# Substitutions in a minibinder against a Tsi6 domain-containing protein

Target sequence: MNLLNTNIAQAQSLVDALLQENPDFPLWRSIKNQLDFIESDFEVSGSFKKKSDLEMVKRIILGVQSIREVEPGNPELSDLLCEIDYQYKKLYGLVK

Starting binder sequence: MKLKSRVLELFWVALDYHVEEVYPSEGLSEIVEQIKEAIKASETAQEFREKYPELFDELMELL

Predicted structure:
Amino acid sequence: MNLLNTNIAQAQSLVDALLQENPDFPLWRSIKNQLDFIESDFEVSGSFKKKSDLEMVKRIILGVQSIREVEPGNPELSDLLCEIDYQYKKLYGLVK
Amino acid sequence: MKLKSRVLELFWVALDYHVEEVYPSEGLSEIVEQIKEAIKASETAQEFREKYPELFDELMELL
């Protein structure tokens, strides 16, 4: 399992716990949906299972949400979300 | 820190592609340019937020 898939699995675990505590909080649901979307691109090995449209990749805002609302109370999740967003966009040539 | 510098790049990408995809209003081009200049003037996302809190808030509302 590559680093991106490992980070996604860790972030999913943390978000699932947050959703259990606060199921109606829209931020956790939004983050969960984005992680599910990103995860759907990849095999367990880390190879692409499918490639998403660039327009959908551009709509991932996990790094923005991390800084806006996640970091103060959830620094581990915040770091994971920033890394996931960056790594995902790098695979699609949108950063660096 | 390194992660925060990568966060500014994520802000830039989100803003740039959001404007391409969602707008059309000419009024947005001025605020977008101000935000882009503020991002370029900052080394970290925290510095951007501290130095330009109103532009940070505008960016968060656009996204």

The target was a Tsi6 domain-containing protein from Gammaproteobacteria, and the binder was a helical design of 63 residues. The structures and binding effects described here, however plausible, were all computed and never measured.

The site was mostly helical. Target Val64 and Ile67 formed a hydrophobic patch, covered by binder Val7, Phe11, Phe56, Met60 and Leu63. The binder's first helix also ran past target Tyr86, Lys89 and the loop from Leu94 to Lys96, and its Glu20 formed a salt bridge with target Lys58. Each candidate was made from the best design so far, called the baseline, and compared with it.

## Glu9Asp and Arg49Leu

Edited by Glu9Asp and Arg49Leu, the binder was predicted to bind about as strongly as before, so the baseline stayed. Glu9 had rested against target Val95 and hydrogen-bonded to the backbone of target Lys96, a bond the shorter aspartate lost. In the third helix, Leu49 exchanged arginine's hydrogen bond to the target Ile67 backbone for packing against target Arg68. New contacts from binder Ala45 and Phe56 may have offset the losses.

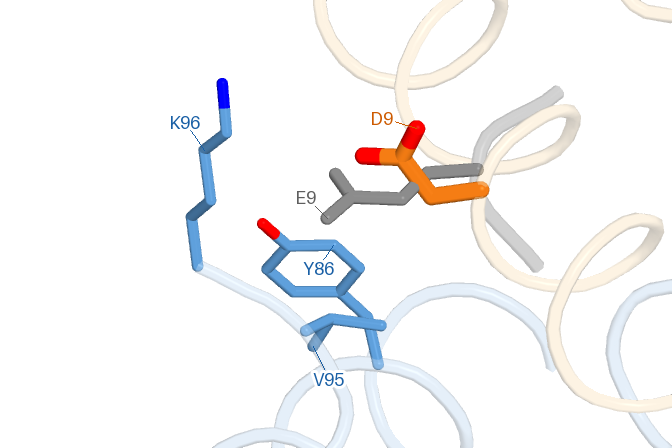
Glu9Asp beside target Tyr86, Val95 and Lys96, with the old side chain gray, the new one orange and target residues blue. The close-ups each come from a single predicted structure, whose polar contacts are dashed; the text counts only contacts that most of the models share.

## Tyr17Val

Tyr17Val left the binder's modelled hold on the target tighter, and this candidate became the baseline. On the first helix, tyrosine had lain against target Lys58, while valine met both Lys58 and Arg59. Binder Val13 also reached Lys58, and binder Glu21 no longer sat near the like charge of target Glu55. A compact side chain may have let the helix settle better.

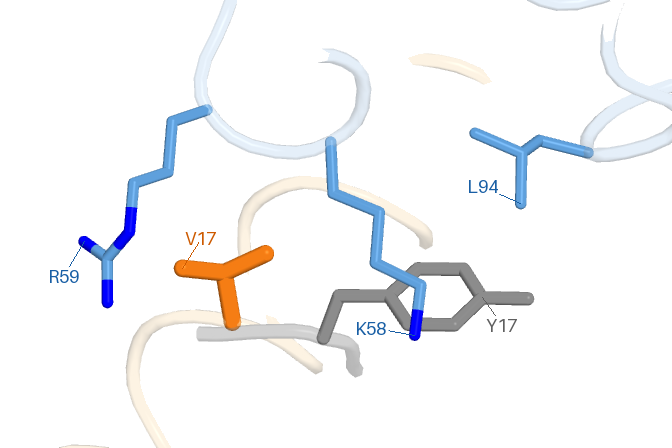
Tyr17Val with target Lys58, Arg59 and Leu94.

## Arg6Lys and Val17Asp

For Arg6Lys with Val17Asp, the computed verdict was destabilizing for binding, and the pair was dropped. Lys6, early in the first helix, kept arginine's contact with target Tyr86 and added a salt bridge to target Glu83. Asp17 touched target Lys58 but lost Arg59. It formed no salt bridge with either, so the cost of stripping water from its charge may have gone unpaid.

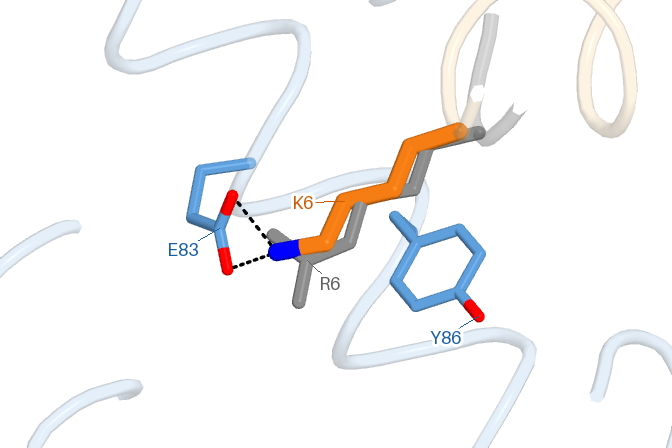
Arg6Lys with target Glu83 and Tyr86.

## Arg6Lys and Val13Phe

Within the binder, Arg6Lys and Val13Phe increased the predicted affinity, and both were carried forward. Lys6 again paired with target Glu83. In the middle of the first helix, Val13 had touched target Lys58 and Lys89, and the larger ring reached Leu94 and Val95 as well. Lysine's long carbon chain can pack against an aromatic face, much as hydrophobic residues do. Either substitution, or both, could have supplied the gain.

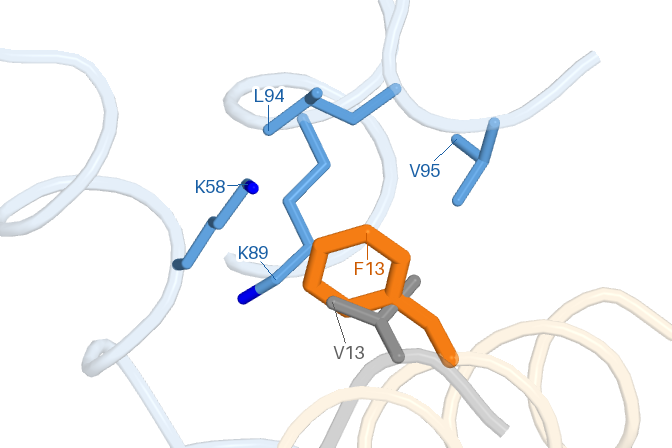
Val13Phe among target Lys58, Lys89, Leu94 and Val95.

## Val17Asn and Glu21Gln

With Val17Asn and Glu21Gln, the binder was expected to bind far less strongly, and neither was kept. Asn17 only grazed target Lys58, as valine did in this baseline. Neutral Gln21 gave up a salt bridge to target Arg59, and binder Met60 lost its backbone hydrogen bond to target Arg68. This candidate alone could not show which substitution mattered.

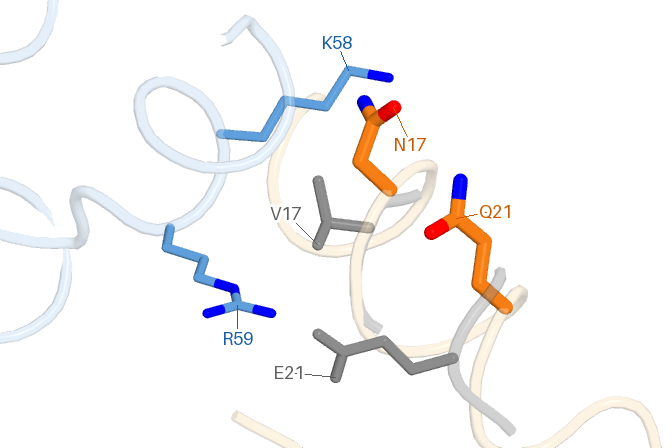
Val17Asn and Glu21Gln with target Lys58 and Arg59.

## Met1Phe

Met1Phe left the predicted hold far looser and was discarded. At the binder's N-terminus, methionine had brushed target Lys96, while phenylalanine brushed target Asp79. Binder Leu10 lost contact with target Cys82, and binder Phe11 with target Val64, suggesting an indirect disturbance of the first helix.

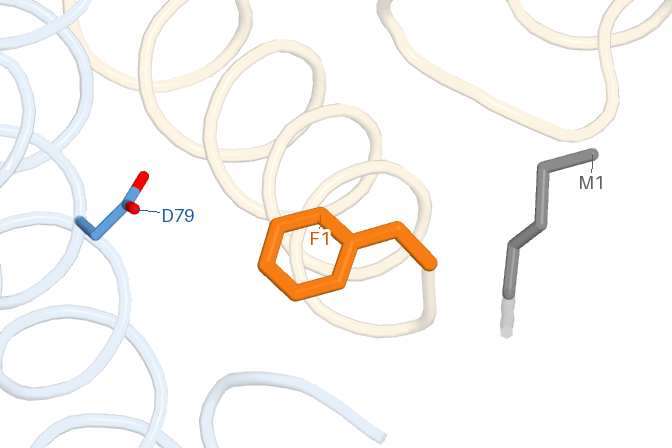
Met1Phe near target Asp79, with the old binder laid onto the new pose.

## Phe11Leu and Phe13Asp

Phe11Leu with Phe13Asp was computed to be strongly destabilizing for binding, so the baseline stood. Phe11 had covered target Val64 and Ile67, and Phe13 had lain among target Lys58, Lys89, Leu94 and Val95. The candidate could not be placed reliably, leaving its contacts unknown. Removing both rings plausibly cost too much nonpolar packing.

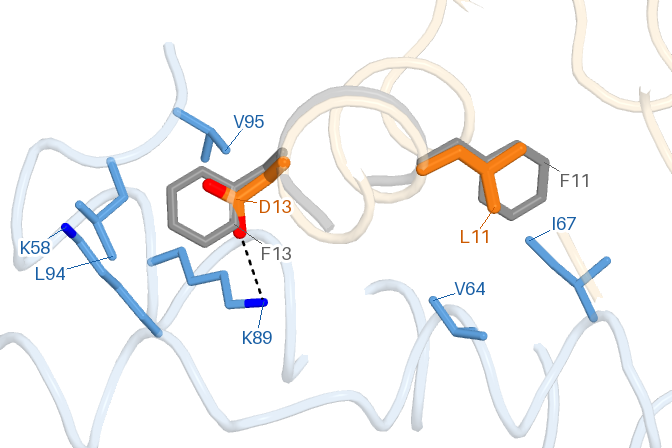
Phe11Leu and Phe13Asp with target Lys58, Val64, Ile67, Lys89, Leu94 and Val95.

## Glu9Gln and Leu59Met

Glu9Gln and Leu59Met did not appreciably alter the predicted affinity and were not adopted. Glu9 had leaned on target Tyr86 in this baseline, whereas Gln9 hydrogen-bonded to the target Lys96 backbone. Binder position 59, in the fourth helix, made no lasting target contact with either side chain. An added hydrogen bond thus did not guarantee a gain.

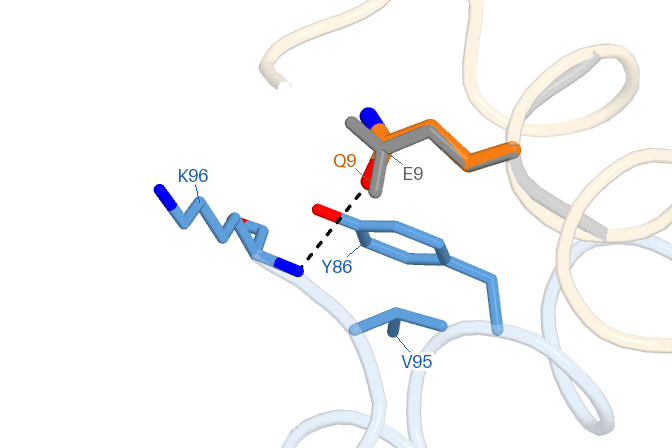
Glu9Gln with target Tyr86, Val95 and Lys96.

## Leu3His

Edited by Leu3His, the binder was predicted to bind far more weakly, and the candidate was set aside. Neither residue at this loop position steadily touched the target. Binder Arg49 gained a salt bridge to target Glu71, while binder Leu10 lost target Cys82. These contacts did not explain so large a drop.

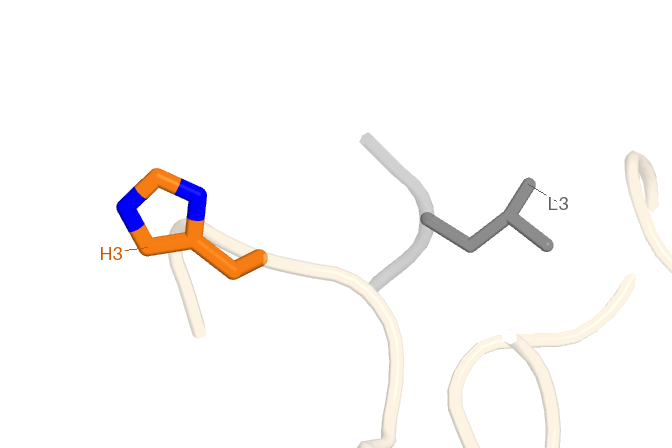
Leu3His, with the old binder laid onto the new pose and no target residue near enough to draw.

## Met60Phe

Met60Phe made the modelled grip much looser and was rejected. Both residues, in the fourth helix, packed against target Val64 and Arg68 and made a backbone hydrogen bond to Arg68, so the contacts offered no explanation. Flexible methionine may have fitted a space that a rigid ring could not.

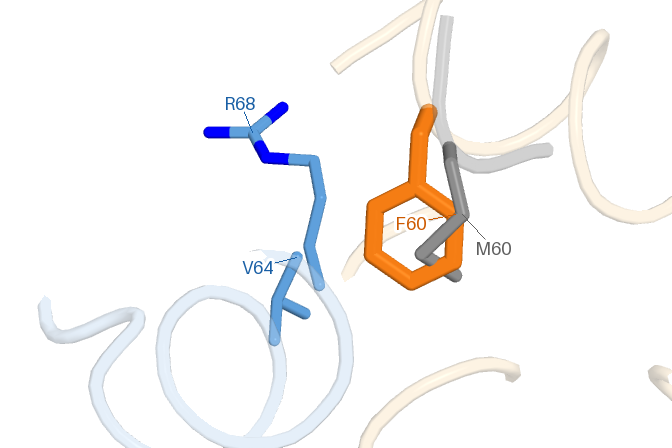
Met60Phe with target Val64 and Arg68.

## Val17Asn

For Val17Asn alone, the predicted verdict was strongly destabilizing for binding, and valine stayed. Both side chains only skimmed target Lys58. Binder His18 gained a hydrogen bond to that residue's backbone, but binder Phe11 lost target Val64, Glu21 its bridge to target Arg59, and Met60 its bond to target Arg68. Asparagine was therefore enough to do harm without Glu21Gln. Taken with tyrosine and aspartate, it suggested that position 17 preferred a compact, nonpolar residue.

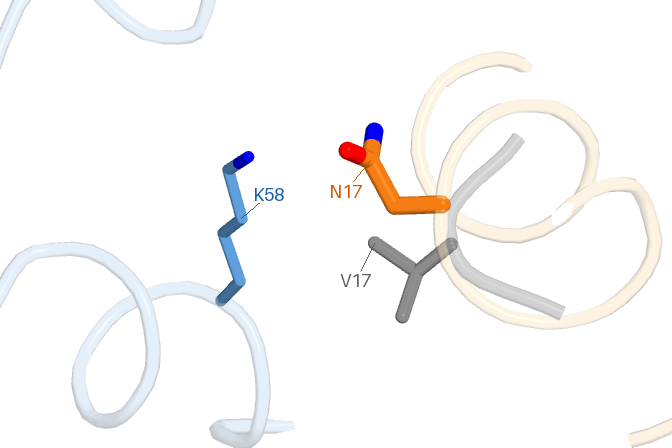
Val17Asn beside target Lys58.

## Phe56Met

Within the binder's fourth helix, Phe56Met decreased the computed affinity and was not kept. The ring had sat against target Ile67, which methionine hardly reached. The hydrophobic patch was probably left less well covered, despite a new hydrogen bond from binder Arg49 to the Ile67 backbone.

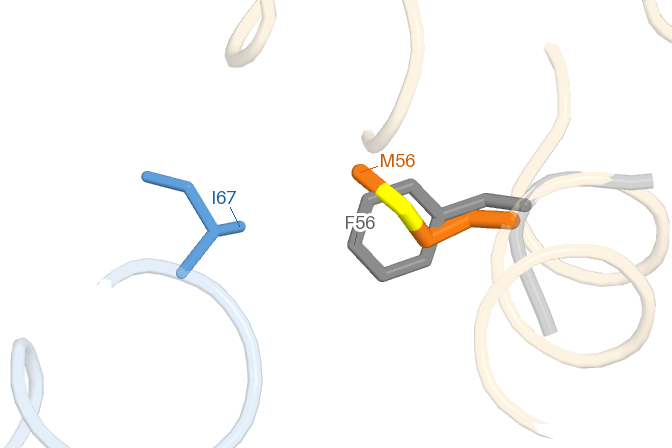
Phe56Met beside target Ile67.

## Glu9Asp and Phe56Tyr

Carrying Glu9Asp and Phe56Tyr, the binder was expected to bind much less strongly, and the baseline remained. Glu9 had contacted target Tyr86, and Phe56 target Ileu67's side chain, but no dependable arrangement emerged for the new complex. A hydroxyl may have been unwelcome at the hydrophobic patch, although its effect was not separated from that of Asp9.

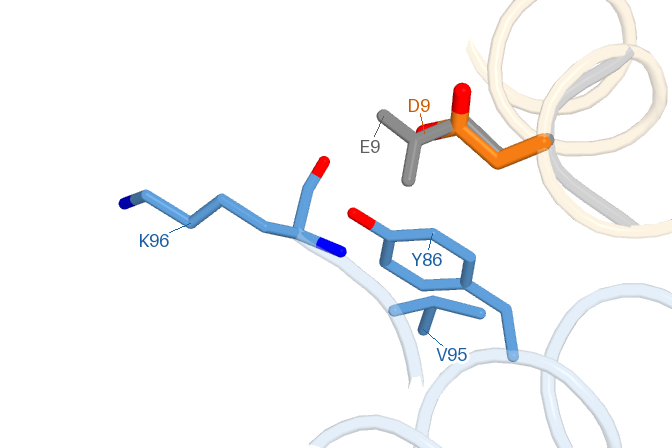
Glu9Asp with target Tyr86, Val95 and Lys96.

## Lys6Arg and Phe13Ala

Lys6Arg and Phe13Ala left the computed hold far looser, and both were dropped. Arg6 kept target Tyr86 but lacked the bridge to target Glu83, while alanine's methyl group retained none of Phe13's contacts. The binder shifted, separating its Val7 from target Ile67 and its Leu10 from target Cys82. Lys6 and Phe13 together appeared to help position the helix.

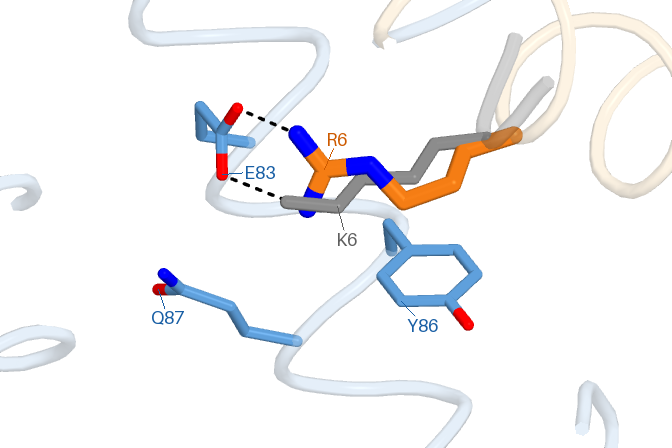
Lys6Arg with target Glu83, Tyr86 and Gln87.

## Glu9Gln and Ala45His

Glu9Gln with Ala45His was predicted to stabilize binding and became the baseline. Gln9 again traded contact with target Tyr86 for a hydrogen bond to the target Lys96 backbone. In the third helix, His45 reached target Ile67, where alanine had made no steady contact. Since Glu9Gln had been neutral alongside Leu59Met, the extra cover on Ile67 was a plausible cause, though His45 was never tested alone.

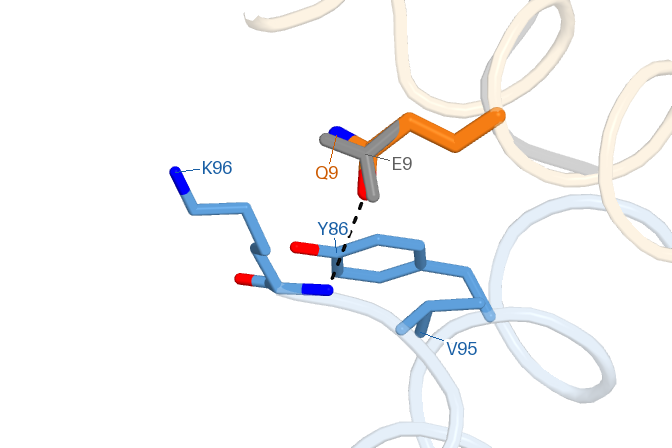
Glu9Gln beside target Tyr86, Val95 and Lys96.

## Met60Gly

Met60Gly sharply decreased the modelled affinity, so methionine was retained. Glycine lost the packing against target Val64 and the backbone hydrogen bond to target Arg68, which it now only grazed. Glycine also tends to destabilize helices. With phenylalanine disfavored too, this position seemed to need both bulk and a suitable shape.

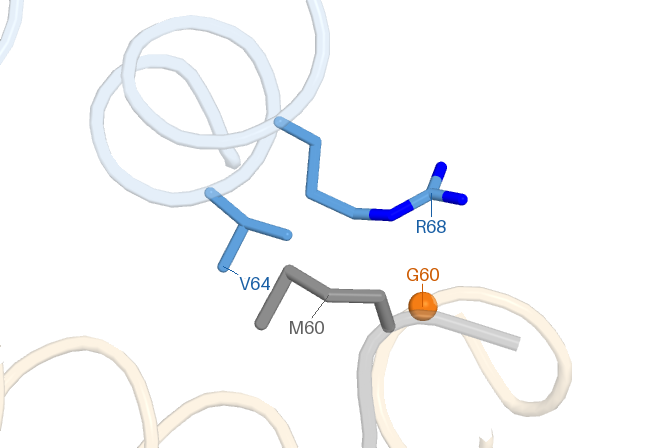
Met60Gly with target Val64 and Arg68.

## Glu21Gln

Edited by Glu21Gln alone, the binder was predicted to bind about as strongly, and the baseline was unchanged. The salt bridge from the first helix to target Arg59 disappeared with no contact replacing it. Such pairs often contribute little when water competes for both charges. This supported Asn17 as the main problem in the earlier pairing.

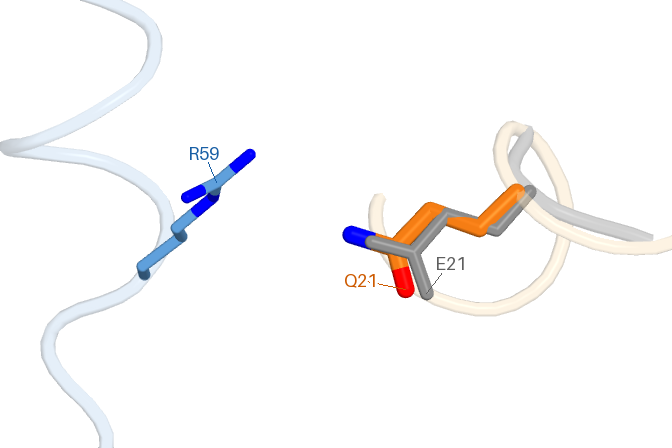
Glu21Gln beside target Arg59.

## Ser29Leu

Ser29Leu left the predicted hold tighter and was carried forward. Neither serine nor leucine, in the second helix, made a steady target contact, so the interface did not explain the gain. Leucine favors helices more than serine does and may have steadied the binder's own fold.

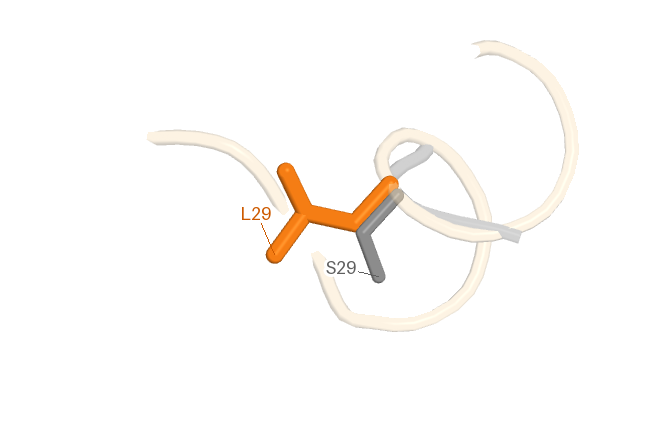
Ser29Leu, with no target residue near enough to draw.

## Glu21Phe and Leu63Val

For Glu21Phe with Leu63Val, the computed verdict was roughly neutral for binding, and neither was adopted. Phe21 replaced the salt bridge to target Arg59 with packing against target Glu55 and Arg59. At the binder's C-terminus, Val63 touched target Val64 as leucine had. Both positions appeared fairly tolerant.

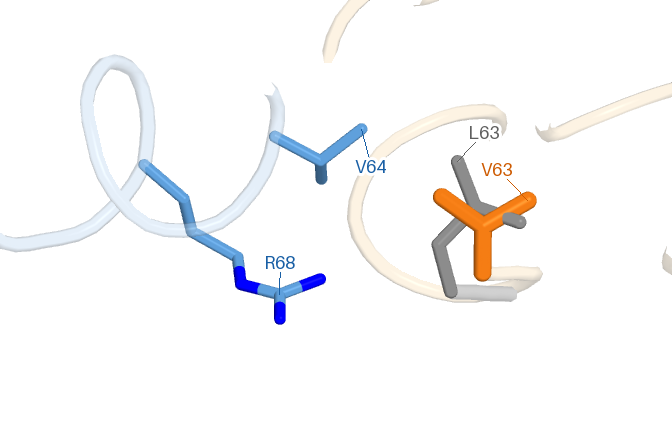
Leu63Val with target Val64 and Arg68.

## The resulting design

The best design was the Ser29Leu candidate, which also carried Arg6Lys, Glu9Gln, Val13Phe, Tyr17Val and Ala45His. It was predicted to bind far better than the starting binder, with a confidently modelled interface.

Final binder sequence: MKLKSKVLQLFWFALDVHVEEVYPSEGLLEIVEQIKEAIKASETHQEFREKYPELFDELMELL

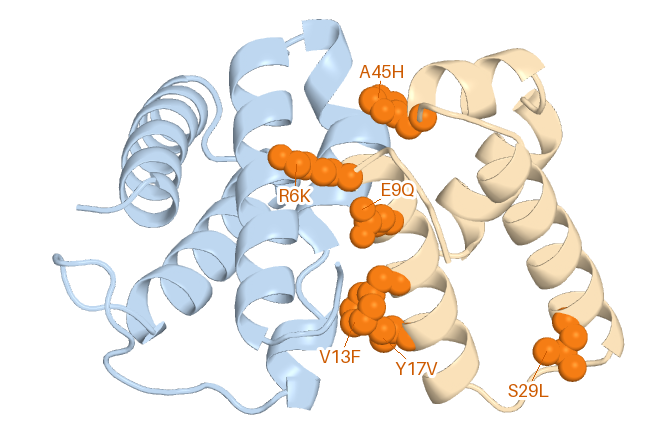
The whole final complex, with the target pale blue, the binder pale orange and the side chains that differ from the start as orange spheres.

## What this target wanted from a binder

The predictions favored close, largely nonpolar cover of target Val64 and Ile67, supplied by binder Val7, Phe11, His45, Phe56, Met60 and Leu63. Along the first helix, they favored designs with Leu10 against target Cys82, Asp85 and Tyr86, an aromatic ring at position 13 among target Lys58, Lys89 and Leu94, and a compact hydrophobic residue at position 17.

Around that packing, binder Lys6 paired with target Glu83, binder Glu20 with target Lys58, and binder Gln9 with the target Lys96 backbone. The charge at binder position 21 appeared dispensable. Away from the interface, leucine was preferred at binder positions 3 and 29.

The predictions disfavored polar residues at binder position 17, phenylalanine or glycine at 60, methionine at 56, phenylalanine at 1 and histidine at 3. They also went against the paired substitutions that put tyrosine at 56 or removed the ring at 13.